Interviewer: The target is nuclear transport factor 2 from Giardia intestinalis: MDPNSLASSFVQHYYSNFCNQATRANVLSLYSPTAQMIFNGTHCRGIEAIQQQLERMSFKTVNIPNPTISAMDLGGRYLVKVSGLLSIDDSNQPIGFAHVFVLGSNNGSFYIEGEIFSFAIN

The starting nanobody is: QVQLVESGGGVVQPGRSLRLSCAASGFTFSSYYMGWYRQAPGKQRELVASIIGKDVPINYADSVKGRFTISRDNSKNTMYLQMNSLKPEDTAVYYCARLLPQFSPGGPKADYWGQGTQVTVSS

Structure prediction before any mutation:
């Protein structure tokens, strides 16, 4: 499977759960026990901290039409960058964002080692 | 050494309840994705329910939804399966498992298993 196909499949799966508050916590099973998340500058280390951060996200829905996905194979790890515009809840004011994952792999299975999400600035 | 020890199995009549426990040791329990599996005679082992973090259920098999509840207490290094409205089809050996984090079409994989506890639902 080429890096771009993997990244598209992973991103679709992640967002299908993340973008709805009712299913957002389901993404937790994708993180390694020692994973790190940076969400708009806030650092979370490990599953319980990441869970708390996800629970603090008060927005109910996120809509990300036409995200741009780039992937880089780093010899057993994958860097995945997602960028574009998102809309939260009923807002019609889209916001620019960047979302980066570092995926580890083991025997063709993948998991999140690291993640950075930020609203795009400059 | 990673150890997972199940308890709470037994013989019960249809419609009754049982609560299974899995005592975990040898690893940082709160950091790991965990699950209950079952294996009926002549069948393959199947995932019943899975849980992660501070008591966040992830999956339930369709056949147990609404009847079984998975939970965990990280302060006691223990996972539970509350099994209500038991049916003869629930008869199986139930296994505690430690799960790997994965994005995979085949579902989660276990890297450690308990010895299992028998649940028998019969008149």
């Amino acid at each position: 499977m080429d890096p771009n196909s993997l990244a598209s499949s992973f991103v679709q799966h992640y967002y299908s759960n993340f973008c709805n508050q009712a299913t957002r916590a389901n993404v937790l099973s994708l993180y390694s026990p020692t994973a790190q998340m940076i969400f708009n500058g806030t650092h979370c280390r490990g599953i319980e901290a990441i869970q708390q951060q996800l629970e603090r996200m008060s927005f109910k829905t996120v809509n990300i039409p036409n995200p741009t996905i780039s992937a880089m194979d780093l010899g057993g790890r994958y860097l995945v960058k997602v960028s574009g515009l998102l809309s939260i809840d009923d807002s019609n004011q889209p916001i620019g964002f960047a979302h980066v994952f570092v995926l580890g792999s083991n025997n063709g299975s993948f998991y999140i080692e690291g993640e950075i999400f930020s609203f795009a600035i400059n | 050494q990673v150890q997972l020890v199940e308890s709470g199995g037994g013989v019960v009549q249809p419609g009754r309840s049982l609560r299974l426990s899995c005592a975990a040791s040898g690893f940082t329990f709160s950091s790991y994705y965990m699950g209950w599996y079952r294996q009926a005679p002549g069948k393959q082992r199947e995932l019943v329910a899975s849980i992660i973090g501070k008591d966040v259920p992830i999956n339930y098999a369709d056949s147990v939804k609404g009847r079984f509840t998975i939970s965990r207490d990280n302060s006691k290094n223990t996972m539970y399966l509350q099994m209500n409205s038991l049916k003869p089809e629930d008869t199986a050996v139930y296994y505690c498992a430690r799960l790997l984090p994965q994005f995979s079409p085949g579902g989660p994989k276990a890297d450690y298993w308990g010895q299992g506890t028998q649940v028998t639902v019969s008149s």

Designer: All structures and binding effects here are computed, and would need confirming by experiment.

Interviewer: Numbering each chain sequentially, what comes of changing the binder's tyrosine 33 to asparagine and lysine 54 to threonine?

Designer: Predicted affinity falls sharply. Originally, Tyr33 in CDR1 rests against target Ser29, and Lys54 in CDR2 makes a backbone hydrogen bond to target Gln51. This candidate has no reliable bound structure, and neither substitution can be blamed separately.

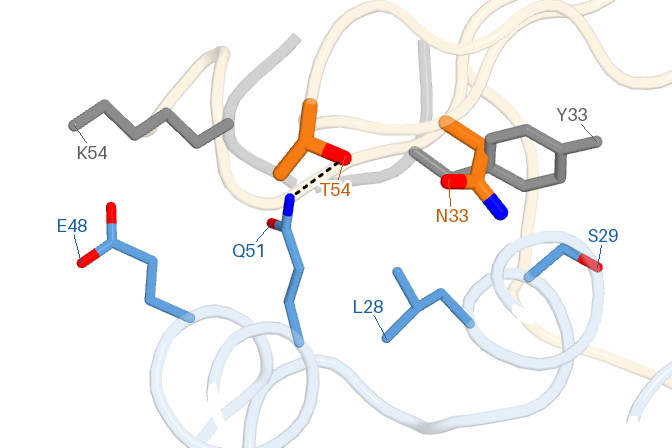
Tyrosine 33 to asparagine and lysine 54 to threonine, old side chains gray and new orange, with target Ser29 and Gln51 in blue. These views use one predicted model apiece and draw its polar contacts as dashes; only those that persist from model to model count as bonds in the text.

Interviewer: What about serine 31 to alanine with tyrosine 33 to arginine?

Designer: Predicted affinity increases, making this the best design so far. Ser31 only grazes target Pro33 and Ile47, whereas alanine settles against that proline, and arginine keeps the contact with target Ser29. A methyl group may suit the nonpolar ring better than a hydroxyl, though either substitution could be responsible.

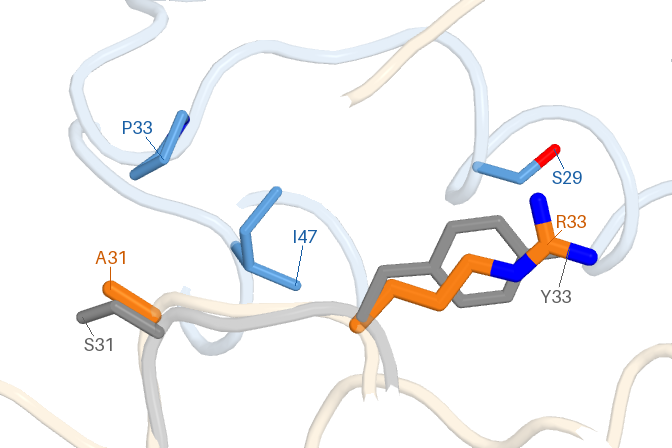
Serine 31 to alanine and tyrosine 33 to arginine, with target Ser29, Pro33 and Ile47.

Interviewer: And arginine 33 to threonine with proline 101 to tyrosine?

Designer: There is a large decrease in predicted affinity. Arg33 lies against target Ser29, while Pro101 in CDR3 nestles among target Tyr31, Ser32, Pro33 and Tyr111. Tyrosine may be too bulky there, but the candidate cannot be placed with confidence.

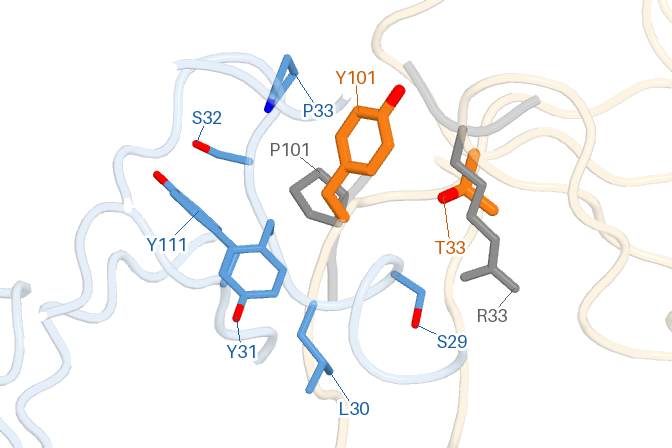
Arginine 33 to threonine and proline 101 to tyrosine, with target Ser29, Tyr31 and Tyr111.

Interviewer: How do tyrosine 32 to isoleucine and isoleucine 52 to tryptophan fare?

Designer: Predicted affinity falls steeply. Tyr32 normally meets target Pro33, and Ile52 fits against the hydrophobic target pair Leu28 and Ile47. Tryptophan could crowd that patch, although the new contacts are uncertain.

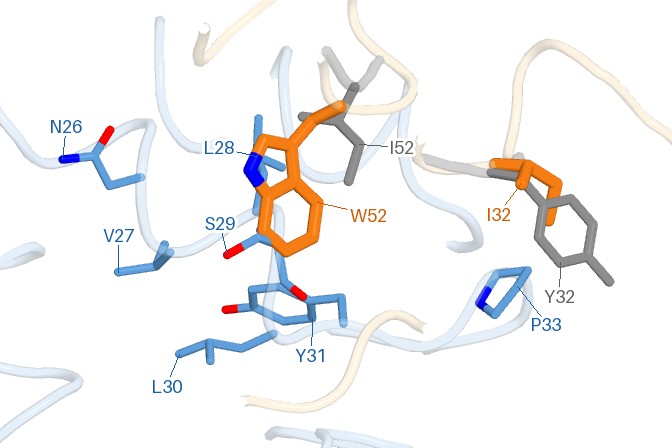
Tyrosine 32 to isoleucine and isoleucine 52 to tryptophan, overlaid on the earlier design's pose, with target Leu28 and Pro33.

Interviewer: What happens with arginine 33 to phenylalanine and proline 101 to leucine?

Designer: Predicted affinity decreases greatly, and no dependable binding arrangement emerges. The pair alters both the side chain against target Ser29 and the ring beside target Tyr31 and Tyr111, so either could be at fault.

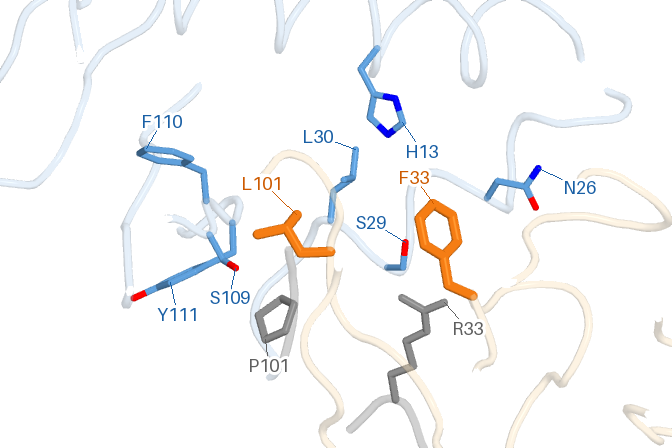
Arginine 33 to phenylalanine and proline 101 to leucine, with target Ser29 and Tyr111.

Interviewer: Within CDR3, what about glutamine 102 to serine and lysine 109 to arginine?

Designer: Predicted affinity rises, and both are carried forward. Position 102 keeps its backbone-to-backbone hydrogen bond with target Ser29. Lys109 hardly reaches target Asn107, but arginine hydrogen bonds to that residue's backbone. Its broad guanidinium group may offer better geometry, though the serine could contribute too.

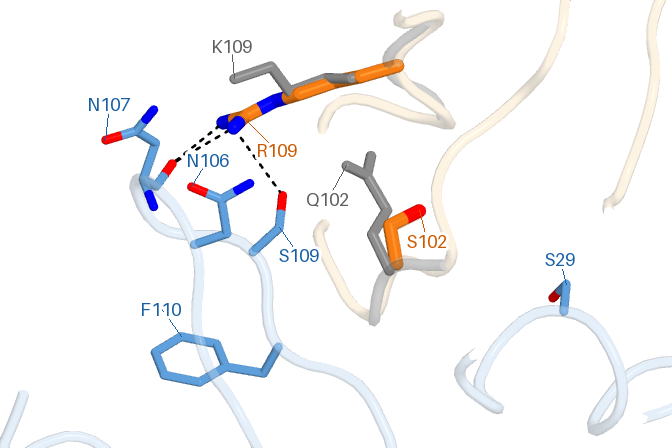
Glutamine 102 to serine and lysine 109 to arginine, with target Ser29 and Asn107.

Interviewer: What does proline 101 to leucine do alone?

Designer: It brings a large fall in predicted affinity, leaving no trustworthy model of the complex. Proline's compact ring probably fits the site at target Tyr31, Ser32, Pro33 and Tyr111 while stiffening the loop. Leucine is also nonpolar, but cannot restrain the backbone that way.

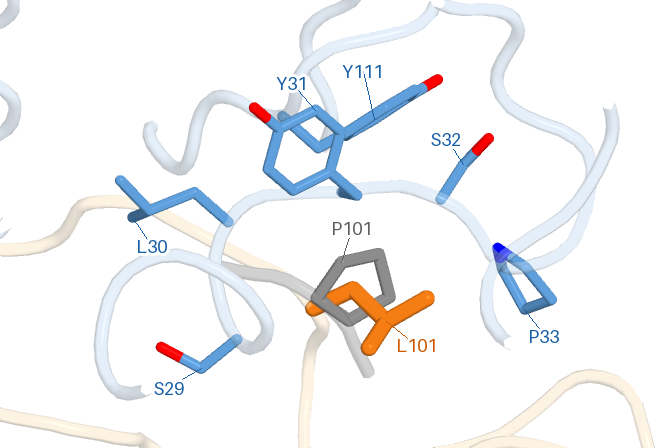
Proline 101 to leucine, with target Tyr31, Ser32, Pro33 and Tyr111.

Interviewer: And alanine 31 to tyrosine with isoleucine 52 to tyrosine?

Designer: Predicted affinity decreases sharply. Binder Tyr31 still meets target Pro33. Tyr52 retains target Leu28 and Ile47, adds target Ser29, and hydrogen bonds to the backbone of target Tyr31. Binder Val56 and Ile58 gain packing too, but Tyr32 and Pro101 both lose target Pro33. The larger rings may shift the binder at a cost the added contacts cannot repay.

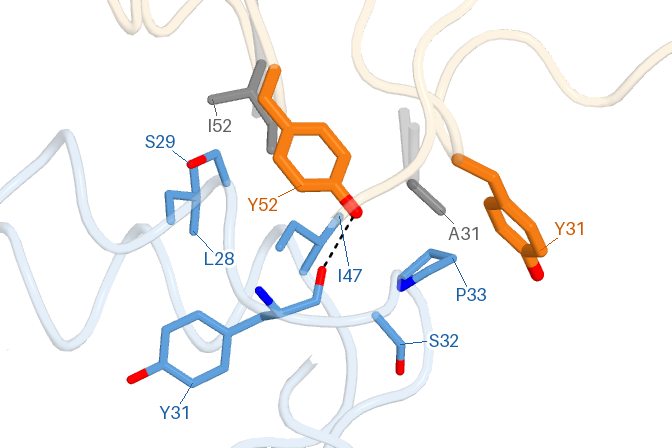
Alanine 31 to tyrosine and isoleucine 52 to tyrosine, with target Leu28, Tyr31, Pro33 and Ile47.

Interviewer: How about serine 30 to tyrosine and arginine 33 to serine?

Designer: Predicted affinity falls a long way. Ser30 sits against target Glu48 and Arg33 against target Ser29, while their replacements only brush those partners. The hydrogen bond from framework Asn74 to target Glu48 also disappears, suggesting that this part of the interface loosens.

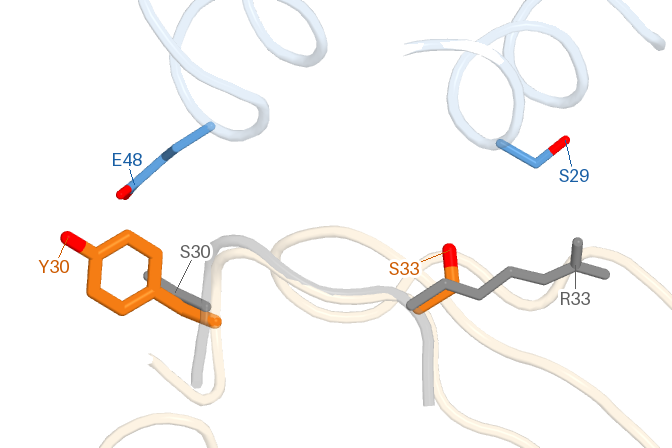
Serine 30 to tyrosine and arginine 33 to serine, with target Ser29 and Glu48.

Interviewer: What follows from isoleucine 52 to methionine with serine 104 to tyrosine?

Designer: A large decrease in predicted affinity. Methionine keeps target Leu28 and Ile47, and position 104 trades a faint touch on target Ser109 for packing against target Phe110. Binder Val56 and Phe103 gain contacts, while Pro101 loses target Pro33. These mixed changes don't readily explain such a fall.

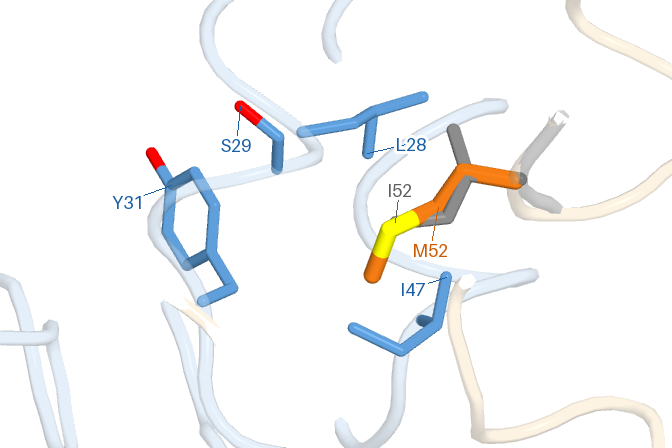
Isoleucine 52 to methionine, with target Leu28 and Ile47.

Interviewer: And serine 104 to glycine?

Designer: Predicted affinity increases, so this becomes the best design so far. Serine only skims target Ser109, and glycine has no lasting contact, but binder Arg109 gains a hydrogen bond to the backbone of target Asn106. Glycine allows unusual backbone angles, which may help the loop position its other residues.

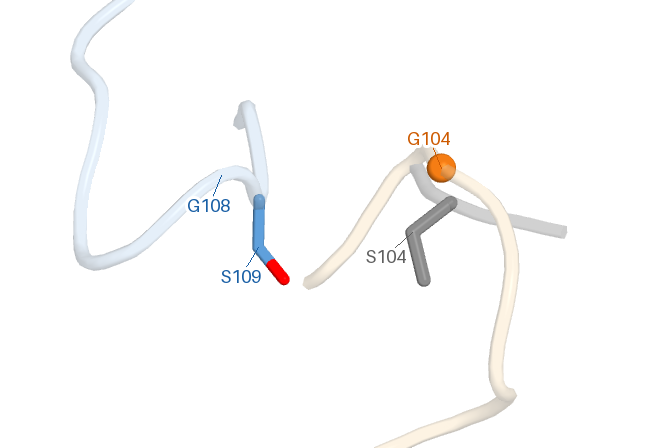
Serine 104 to glycine, with target Gly108 and Ser109.

Interviewer: What about isoleucine 58 to serine with serine 102 to tryptophan?

Designer: Predicted affinity falls heavily, and the candidate's placement is unreliable. Ile58 lightly touches target Ala25, Asn26 and Ser29, while Ser102 bonds to that same serine, backbone to backbone. Tryptophan might obstruct this close approach, but its effect isn't isolated.

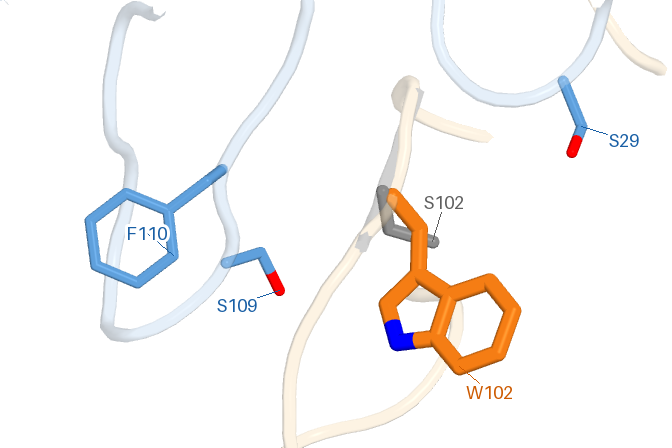
Serine 102 to tryptophan, with target Ser29, Ser109 and Phe110.

Interviewer: How does lysine 54 to threonine do alongside serine 102 to glutamine?

Designer: Predicted affinity is essentially unchanged, so neither is kept. Threonine retains the backbone hydrogen bond to target Gln51 and adds a hydrogen bond to target Glu48, while glutamine preserves the backbone bond with target Ser29. Both substitutions may matter little, or their effects may cancel.

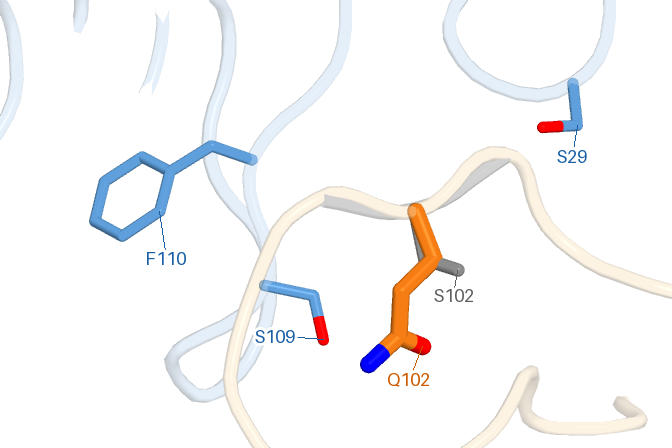
Serine 102 to glutamine, with target Ser29, Ser109 and Phe110.

Interviewer: And isoleucine 58 to serine by itself?

Designer: Predicted affinity decreases. Isoleucine's contacts with target Ala25, Asn26 and Ser29 are marginal, but serine maintains none. The larger nonpolar side chain may shelter the interface edge or support CDR2.

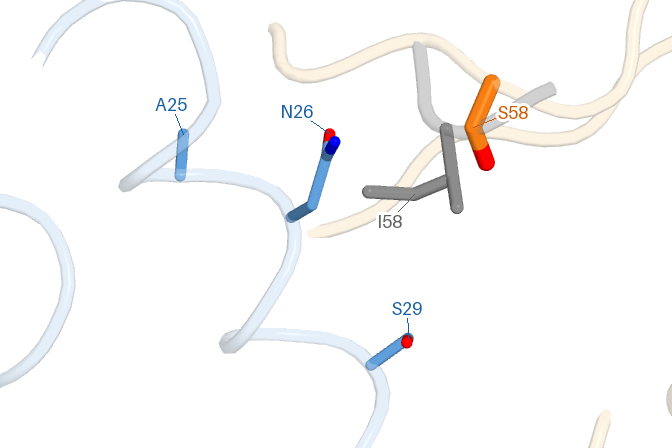
Isoleucine 58 to serine, with target Ala25, Asn26 and Ser29.

Interviewer: What comes of valine 56 to alanine and serine 102 to proline?

Designer: Predicted affinity falls sharply, with no convincing bound structure. Alanine offers less surface than valine to target Gln51. Proline lacks an amide hydrogen and restricts the backbone, so it could disrupt the bond with target Ser29. Both explanations are inferences.

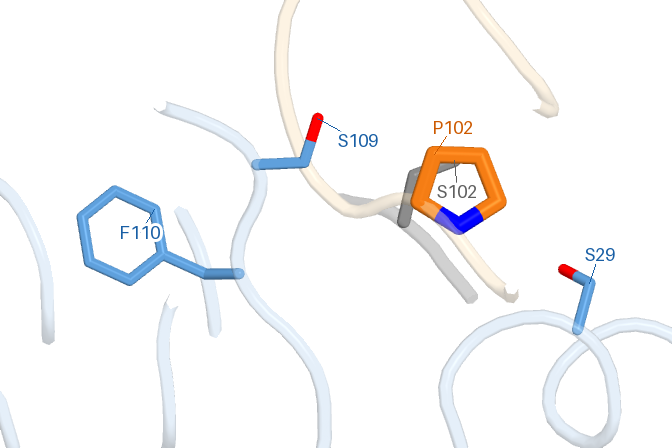
Serine 102 to proline, with target Ser29, Ser109 and Phe110.

Interviewer: What about lysine 54 to threonine with proline 57 to alanine?

Designer: Predicted affinity rises, and both join the best design so far. Thr54 keeps the backbone bond to target Gln51, adds another hydrogen bond to it, and rests against target Glu48. Binder Asp55 also bonds to Gln51, and Val56 reaches target Ala25. Against that, Asp55 approaches the similarly charged target Glu55, and Arg109 loses its bond to target Asn106. Position 57 has no stable contact either way, but removing proline may let CDR2 settle differently.

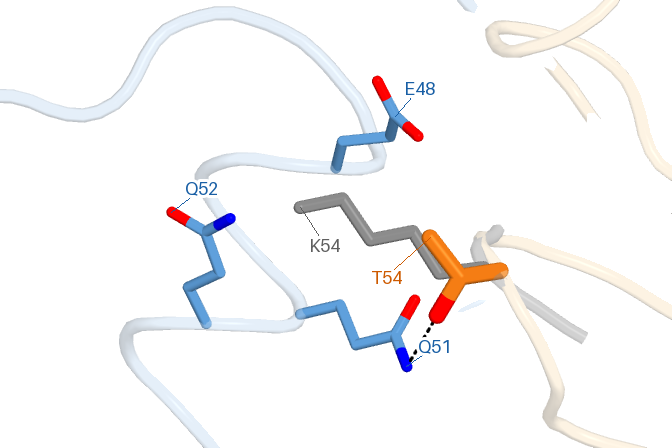
Lysine 54 to threonine, with target Glu48, Gln51 and Gln52.

Interviewer: And threonine 54 to isoleucine with arginine 109 to histidine?

Designer: This candidate's predicted affinity decreases greatly. Isoleucine lies against target Glu48 and Gln51 and keeps the backbone bond, but lacks threonine's hydroxyl. The additional bond to Gln51 goes, as does the one from binder Asp55. The shorter histidine merely grazes target Ser109, losing arginine's bonds to it and to target Asn107. Losses in both loops probably contribute.

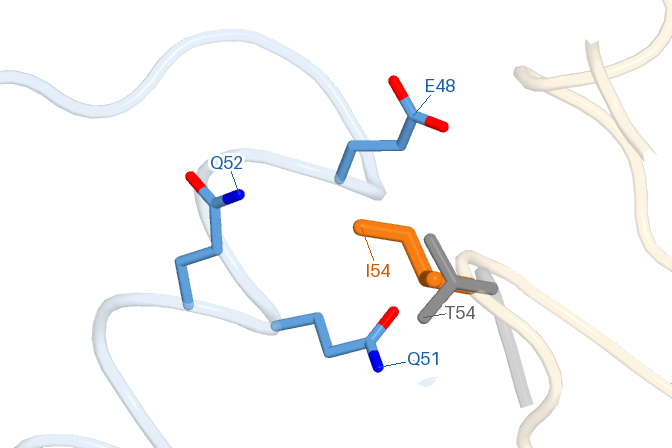
Threonine 54 to isoleucine, with target Glu48, Gln51 and Gln52.

Interviewer: How do tyrosine 32 to alanine and threonine 54 to aspartate fare?

Designer: Predicted affinity falls steeply. Alanine loses tyrosine's contact with target Pro33, and aspartate retains only the backbone bond to target Gln51. Binder Ser30 leaves target Glu48, and Asp55 loses its bond to Gln51, although it also moves clear of target Glu55. Lost ring packing and repulsion between Asp54 and target Glu48 are both plausible causes.

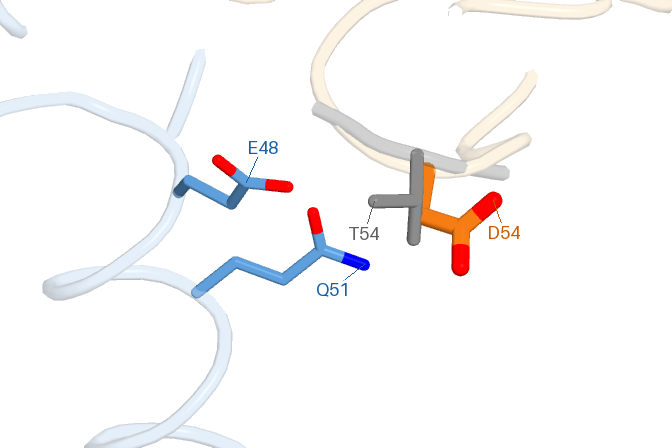
Threonine 54 to aspartate, with target Glu48 and Gln51.

Interviewer: Which design is best overall?

Designer: The one combining serine 31 to alanine, tyrosine 33 to arginine, lysine 54 to threonine, proline 57 to alanine, glutamine 102 to serine, serine 104 to glycine and lysine 109 to arginine. Its predicted affinity is far above the starting nanobody's, and its interface is modelled confidently.

Its sequence is: QVQLVESGGGVVQPGRSLRLSCAASGFTFSAYRMGWYRQAPGKQRELVASIIGTDVAINYADSVKGRFTISRDNSKNTMYLQMNSLKPEDTAVYYCARLLPSFGPGGPRADYWGQGTQVTVSS

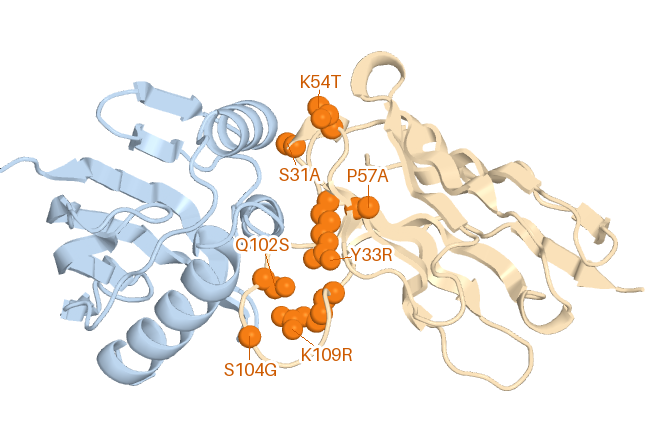
The final complex, target pale blue and binder pale orange, with side chains that differ from the start as orange spheres.

Interviewer: What does this target want from a binder?

Designer: In CDR3, the predictions favor Pro101 against target Tyr31, Ser32, Pro33 and Tyr111, followed by backbone bonds from position 102 to target Ser29 and from Phe103 to target Phe110. Phe103, never varied, also lies against target Leu6, Ser9, Phe10 and His13. Serine or glutamine suits 102, flexible glycine suits 104, and arginine at 109 supplies hydrogen bonds to target Asn107 and Ser109.

In CDR1, they favor Ala31 and Tyr32 around target Pro33 and Arg33 against target Ser29, with Ser30 and framework Asn74 meeting target Glu48. In CDR2, they favor branched, nonpolar Ile52 and Val56 around target Leu28, Ile58 at the edge, and polar Thr54 and Asp55 bonding to target Gln51.

The clearest things to avoid are leucine at 101 and serine at 58. Paired substitutions also argue, less directly, against aromatics or methionine at 52, short polar residues at 33, losing the ring at 32, isoleucine or aspartate at 54, and tryptophan or proline at 102. Overall, the predictions favor keeping the close fit and hydrogen bonds over adding bulk.